The target was the transcriptional regulator BolA from Holospora, or possibly one domain of it, and the binder was a nanobody (VHH) of 122 residues.

Target sequence: MNFTTDSSVTNVVWVHQQLIQAFPGALVTVTDTRKDDQHLSVHIITALFKDVSLIQRHRQVYSALQGETGYRVHALSLCTQTPEEAS

Starting nanobody: QVQLVESGGGSVQAGGSLRLSCAASGSTSNLDSYGWYRQAPGKQRELVAAISFFGRTRYADFVKGRFTISRDNAKNTVYLQMNSLKPEDTAVYYCKALVLDLSGRPGANHYWGQGTQVTVSS

Predicted starting complex, target first:
């Protein structure tokens, strides 16, 4: 049986889907830190962040999440890196 | 500290229009995105529209093309143009802003206004 409405998909899965779509080839890890599907930790590693400032990386992430942070997803912590920064 | 002040609410007959404004002040240099939400008596607060730093917009299904969100980054202000208003649009409308915390911590970086009443009579 398929429960493919937005309400049937966890925020962990939904956030991951949005980010892999927005950052092709990125390594994306989403963790539910409080087991409430509301306080998520995102680690995203992509060469697309080369020469992109930290503030602009975060703006790109929040734009990909379509205004859902602070509403659908109460809180998000971000770690945004290039592959070189992650190694 | 960021403060959000909504304005532009009021009473209008069905089919009418209103333009809501929300001005952000305070520590706004890392301001990112805005949303408009509404809450009718006895109902949960619900998203109406959101706009990213880059201008990407999102609307709730019930909007059906009647509302337009926009922003003026120079004025740190977000707008909601509300057309073809219906009695079911009657609610308190709240502005929300995301201000980036570059530490990466989850947090209360979301700020809310006190709300502005919109009343649509038939």
């Amino acid at each position: 049986m398929n429960f493919t409405t937005d309400s049937s998909v966890t925020n962990v899965v939904w956030v991951h889907q949005q980010l892999i779509q927005a950052f092709p080839g990125a390594l994306v890890t989403v963790t539910d830190t409080r087991k409430d599907d509301q306080h998520l930790s995102v680690h995203i590693i992509t060469a697309l962040f080369k020469d992109v400032s930290l503030i602009q990386r975060h703006r790109q992430v929040y734009s990909a999440l379509q205004g859902e942070t602070g509403y659908r997803v109460h809180a998000l912590s971000l770690c945004t890196q290039t592959p070189e920064e992650a190694s | 500290q960021v403060q959000l002040v909504e304005s532009g609410g009021g009473s209008v007959q069905a089919g009418g229009s209103l333009r809501l404004s929300c001005a952000a002040s305070g520590s706004t240099s890392n301001l990112d995105s805005y949303g408009w939400y509404r809450q009718a008596p006895g109902k949960q607060r619900e998203l109406v529209a959101a706009i990213s730093f880059f201008g990407r917009t999102r609307y709730a299904d019930f909007v059906k093309g009647r509302f337009t969100i926009s922003r003026d980054n120079a004025k740190n202000t977000v707008y909601l143009q509300m057309n073809s208003l219906k009695p079911e649009d009657t609610a308190v409308y709240y502005c929300k802003a995301l201000v980036l915390d570059l530490s990466g911590r989850p947090g209360a970086n979301h700020y809310w206004g006190q709300g502005t009443q919109v009343t649509v009579s038939s």

The site centred on the target helix bearing I55, R59, Y62 and S63 and the following loop, from Q66 to Y71. All three of the nanobody's CDR loops met this surface, along with its framework residues Y37 and L47. Numbering is sequential along each chain and follows no antibody scheme. Every structure and every gain or loss described here was computed, not measured.

## Candidate 1: S52D

The binder's S52, in CDR2, lay against the target's S63 and hydrogen-bonded to it. Replacing it with aspartate was predicted to cause a large loss in affinity. The variant had no reliably modelled binding position. A larger, charged group may have been hard to accommodate so close to the helix.

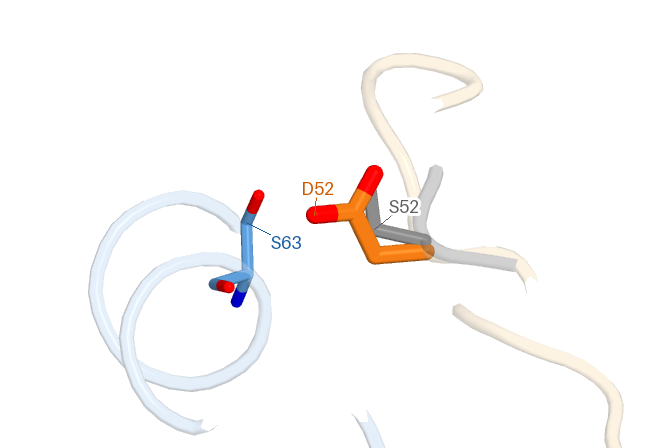
S52D beside target S63, with the variant overlaid on the earlier pose and the old side chain in gray, the new one in orange and the target in blue. Dashes in these pictures mark polar contacts in a single prediction; only those that persist from model to model count as bonds in the text.

## Candidate 2: S29D, R58N, R105S

The binder's R58 (CDR2) packed against target Q66 and E68 and formed a salt bridge with E68. S29 (CDR1) only grazed target R59, as R105 (CDR3) did target S77. With the three mutations, the modelled interface was far more stable, and this became the best design so far.

N58 gave up the salt bridge but stayed against Q66 and hydrogen-bonded to its backbone, while D29 and S105 remained peripheral. A short amide may have suited the target loop, or a less positive binder may have suited the surface around R59. No single mutation could be credited.

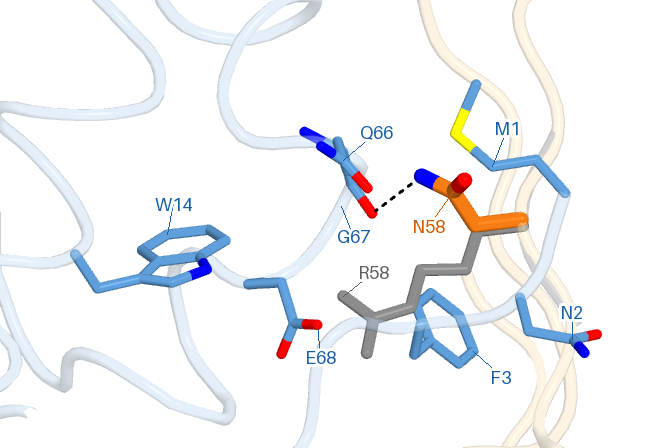
R58N with target Q66, G67 and E68 and the nearby M1, N2, F3 and W14.

## Candidate 3: S52D

S52D was tried again on the new background, where the serine still bonded to target S63. Set against the best design so far, the variant was a much weaker predicted binder. D52 kept the hydrogen bond and packing, but the binder's R56 lost its contact with target Q66. The bond evidently was not enough, perhaps because burying a carboxylate costs more than burying a hydroxyl.

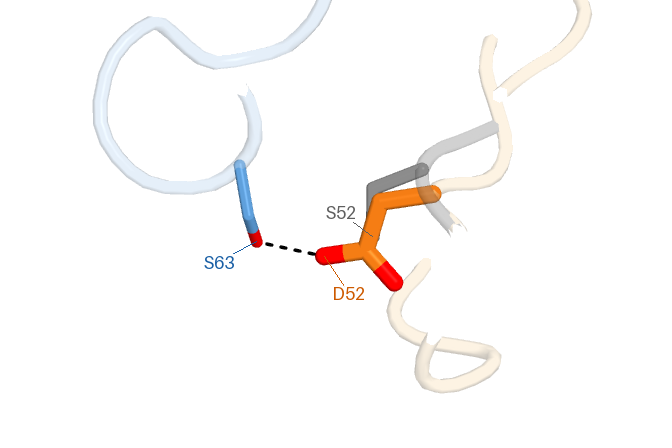
S52D next to target S63.

## Candidate 4: A50V, F54W, L102F

Three binder side chains were enlarged. In CDR2, A50 had brushed target Q66 and G67, and F54 had rested on R59, Q60 and S63. In CDR3, L102 had covered target L54, I55 and H58. The estimate was a large drop in affinity.

W54 and F102 kept the same partners, V50 packed against target F3 and G67, and binder A108 reached target Y62. However, S52 lost its hold on target S63, and R56 its packing on Q66. The added bulk may have pushed this part of CDR2 off the target.

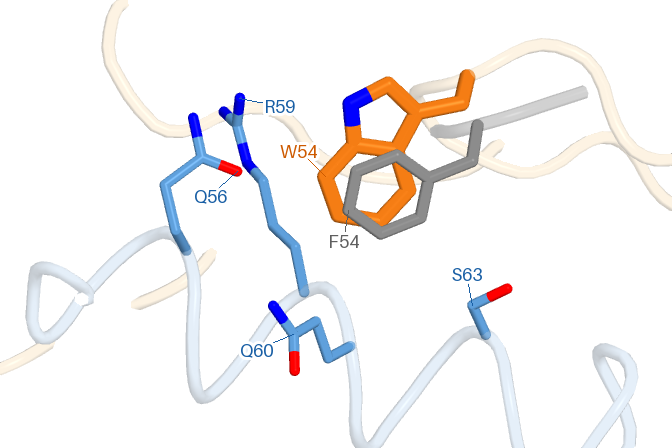
F54W among target Q56, R59, Q60 and S63.

## Candidate 5: L31Y, R56G, L102Y

The binder's L31 (CDR1) made a backbone hydrogen bond to target R59. R56 (CDR2) bonded to the backbone of target S63 and lay along Q66, and L102 covered L54, I55 and H58. The mutated interface was predicted to be far less stable. No dependable pose emerged, so the cause was unclear; removing the arginine side chain and crowding either leucine site were both plausible.

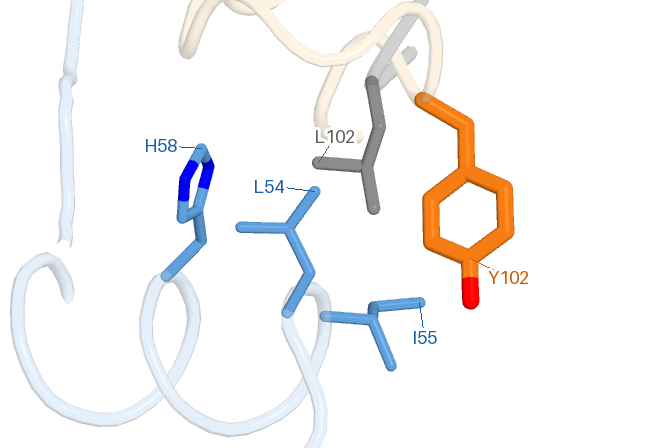
L102Y near target L54, I55 and H58, with the variant overlaid on the earlier pose.

## Candidate 6: R56Q

Here the binder's R56, which engaged the target's S63 backbone and Q66, was changed alone. The glutamine variant was a weaker computed binder than the best design so far. Q56 hydrogen-bonded to S63 but no longer packed on Q66, and a new contact between binder A108 and target Y62 did not compensate. Arginine's length and guanidinium group probably let it serve both target residues at once.

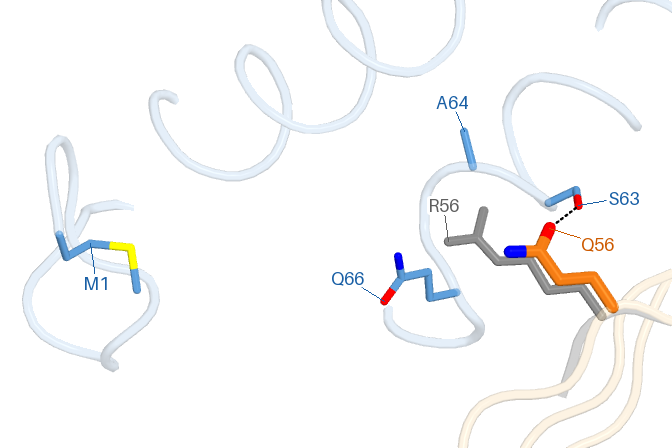
R56Q with target M1, S63, A64 and Q66.

## Candidate 7: R56Y, Y59A, L100R

R56 was replaced together with the binder's Y59 (CDR2), which skimmed target N2, and L100 (CDR3), which packed against target I55 and Y62. Affinity was predicted to fall sharply, and the nanobody could not be placed with confidence. Besides giving up R56, this candidate put a positive charge on a hydrophobic patch near target R59, and either change could have been costly.

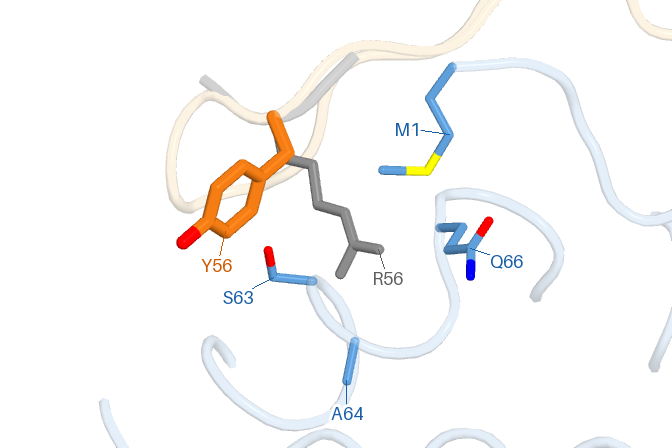
R56Y near target M1, S63, A64 and Q66, with the variant overlaid on the earlier pose.

## Candidate 8: Y34M

The binder's Y34, in CDR1, had no consistent contact with the target. With methionine there, the modelled interface was more stable, and this became the best design so far.

M34 only brushed target T69. Elsewhere, binder D32 gained packing on target Y62, while L100 lost its packing on I55 and H110 its packing on T69. The benefit was probably indirect, with a slimmer, flexible side chain letting CDR1 settle differently.

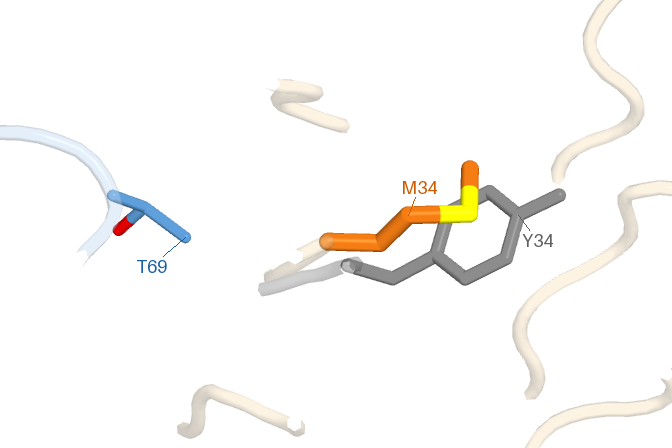
Y34M beside target T69.

## Candidate 9: S52D, T57P, H110E

S52 still bonded to target S63, T57 (CDR2) had no lasting contact, and H110 (CDR3) lightly touched target T69, G70 and H74. Against the best design so far, the triple variant was expected to bind much more weakly.

The pose shifted, with D52 still bonded to S63, P57 out of contact and E110 grazing G70. Binder D32 traded its packing on target R59 for a salt bridge, and Y37 and K96 lost their respective hydrogen bond and packing with target T69. S52D, unfavorable alone, was a likely contributor.

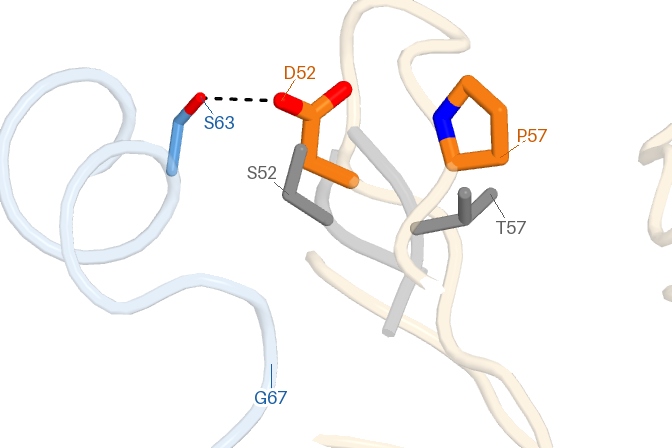
S52D and T57P with target S63 and G67.

## Candidate 10: S52D, S103G, H110E

The same mutations at S52, beside target S63, and at the peripheral H110 were combined with one at S103, a CDR3 residue with no regular target contact. The prediction was a large loss in affinity.

D52 held S63, G103 stayed out of contact and E110 remained marginal. Gains included the salt bridge from binder D32 to target R59, but D32 left target Y62, S33 left G67 and Y37 lost its bond to T69. The aspartate at 52 was again the likeliest cause, though it was not isolated.

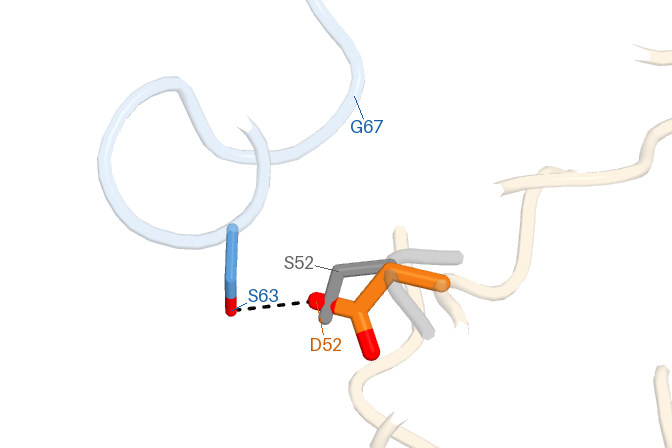
S52D with target S63 and G67.

## Candidate 11: S33V, L98M, S105F

The binder's S33 (CDR1) sat against target G67, L98 (CDR3) packed on Y62 and T69, and S105 was at the edge of S77. After these mutations the computed interface was far less stable, and no credible pose was found. A residue lying against glycine is close to the target's backbone, so valine may have lacked room, but the three effects could not be separated.

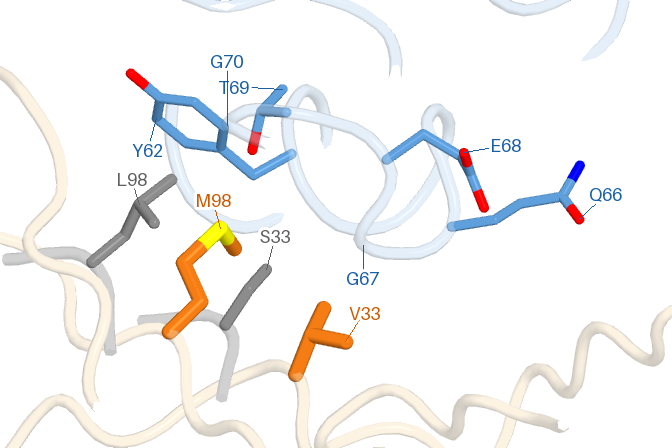
S33V and L98M with target Y62 and the loop from Q66 to G70.

## Candidate 12: D29F, M34Y, S52D

In the best design so far, binder D29 made a backbone hydrogen bond to target R59, M34 brushed T69 and S52 bonded to S63. This variant was a far weaker predicted binder. It adopted a different pose, in which F29 and D52 had no steady contacts and Y34 grazed target M1. Undoing Y34M while adding S52D plausibly accounted for much of the loss.

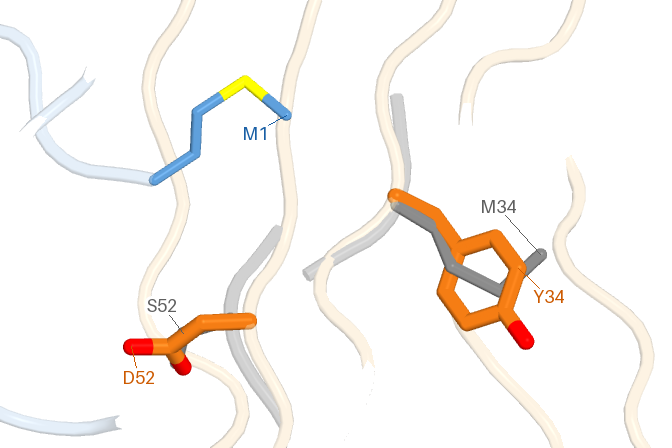
S52D and M34Y near target M1, with the old binder overlaid on the new pose.

## Candidate 13: N109Y

The binder's N109, in CDR3, made no consistent contact with the target. Tyrosine there was estimated to reduce affinity greatly.

Y109 made no steady contact either. Binder D32 gained the salt bridge to target R59, N58 bonded to the Q66 backbone and A108 reached Y62, while CDR1 lost the D29 bond to R59, the D32 packing on Y62 and the S33 packing on G67. An effect on loop shape was possible, but the contacts did not explain the size of the loss.

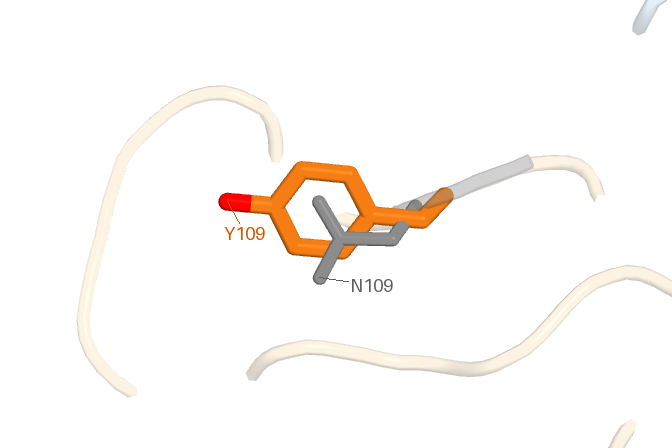
N109Y, with no target residue near enough to be drawn.

## Candidate 14: S52Q

The binder's S52, the partner of target S63, was changed to a longer but uncharged residue. The interface was predicted to be much less stable, and no reliable pose was obtained. Since glutamine carries no charge, the result suggested that size mattered here, and that charge need not be the whole explanation for S52D.

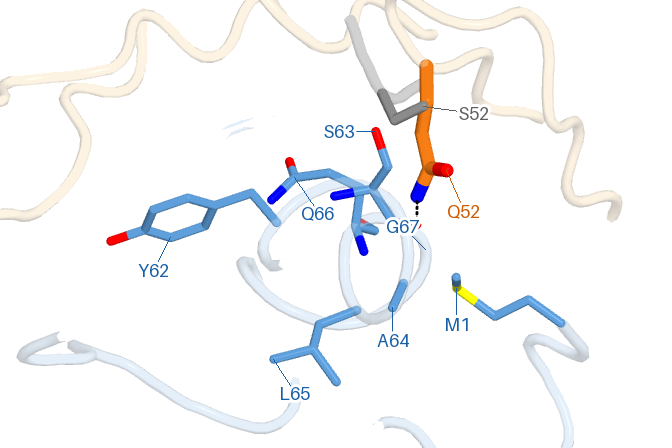
S52Q with target M1 and the stretch from Y62 to G67.

## Candidate 15: S52G, N58Y, G104S

S52 bonded to target S63, N58 packed against Q66, and G104 (CDR3) had no stable contact. Compared with the best design so far, the variant was a much weaker modelled binder.

The pose moved, and neither G52 nor S104 held the target. Y58 packed on target F3 and Q66 and bonded to the S63 backbone, and binder L100 gained I55 and R59. Binder D32 formed the salt bridge but lost its packing on R59 and Y62, and S33 left G67. Position 52 may have needed its hydroxyl as well as its small size, although the other mutations could have contributed.

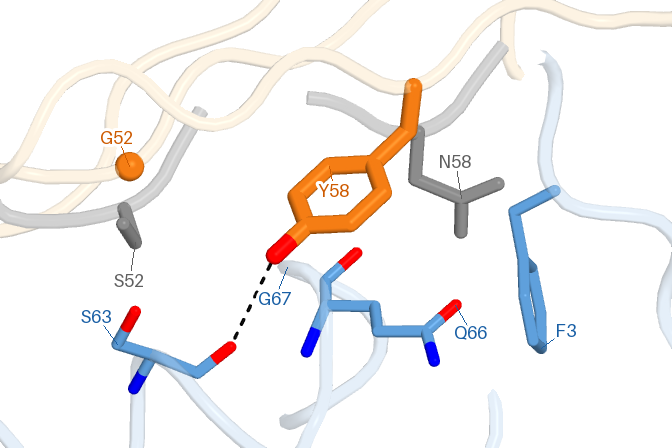
N58Y and S52G with target F3, S63, Q66 and G67.

## Candidate 16: S33Y, F54Y, L98F

The binder's S33 lay against target G67, F54 against R59 and Q60, and L98 against Y62 and T69. A large loss in affinity was predicted, and the variant had no trustworthy pose. All three mutations added bulk where the surfaces already met, so crowding was a reasonable explanation.

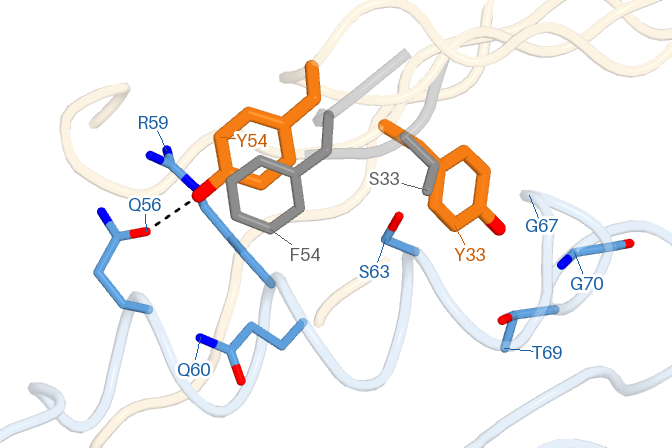
F54Y and S33Y with target Q56, R59, Q60, S63, G67, T69 and G70.

## What the predictions favored

Candidate 8 was the best design overall. It carried S29D, Y34M, R58N and R105S, had a confidently modelled interface, and was predicted to bind far better than the starting nanobody.

Final sequence: QVQLVESGGGSVQAGGSLRLSCAASGSTDNLDSMGWYRQAPGKQRELVAAISFFGRTNYADFVKGRFTISRDNAKNTVYLQMNSLKPEDTAVYYCKALVLDLSGSPGANHYWGQGTQVTVSS

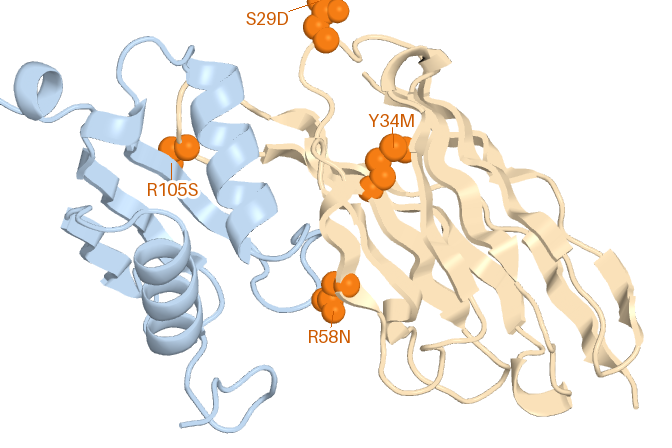
The final complex, with the target in pale blue, the binder in pale orange and the side chains that differ from the start as orange spheres.

Along the target helix, the predictions favored hydrophobic cover from the binder: F53 and F54 against R59, and L98, L100 and L102 across Y62, H58, I55 and L54. Target R59 also bonded to the backbone of binder D29 and L31. Target S63 was best met by serine at binder position 52, together with arginine at 56, which bonded to the S63 and A64 backbone and lay along Q66.

At the target loop, the favored design placed binder N58 on Q66, the small S33 on G67, Y37 and K96 on T69, and Y37 and L47 on Y71, with methionine preferred to tyrosine at position 34. Binder G107 added a backbone hydrogen bond to the target strand at L76.

The clearest changes to avoid were aspartate or glutamine at 52, glutamine at 56 and tyrosine at 109, each tested alone. Enlarging residues that already packed on the target also fared poorly, though only combinations were tried. Salt bridges were a poor guide to predicted affinity: the one to target E68 was lost in a much improved candidate, and the one from binder D32 to target R59 reappeared in several much weaker ones.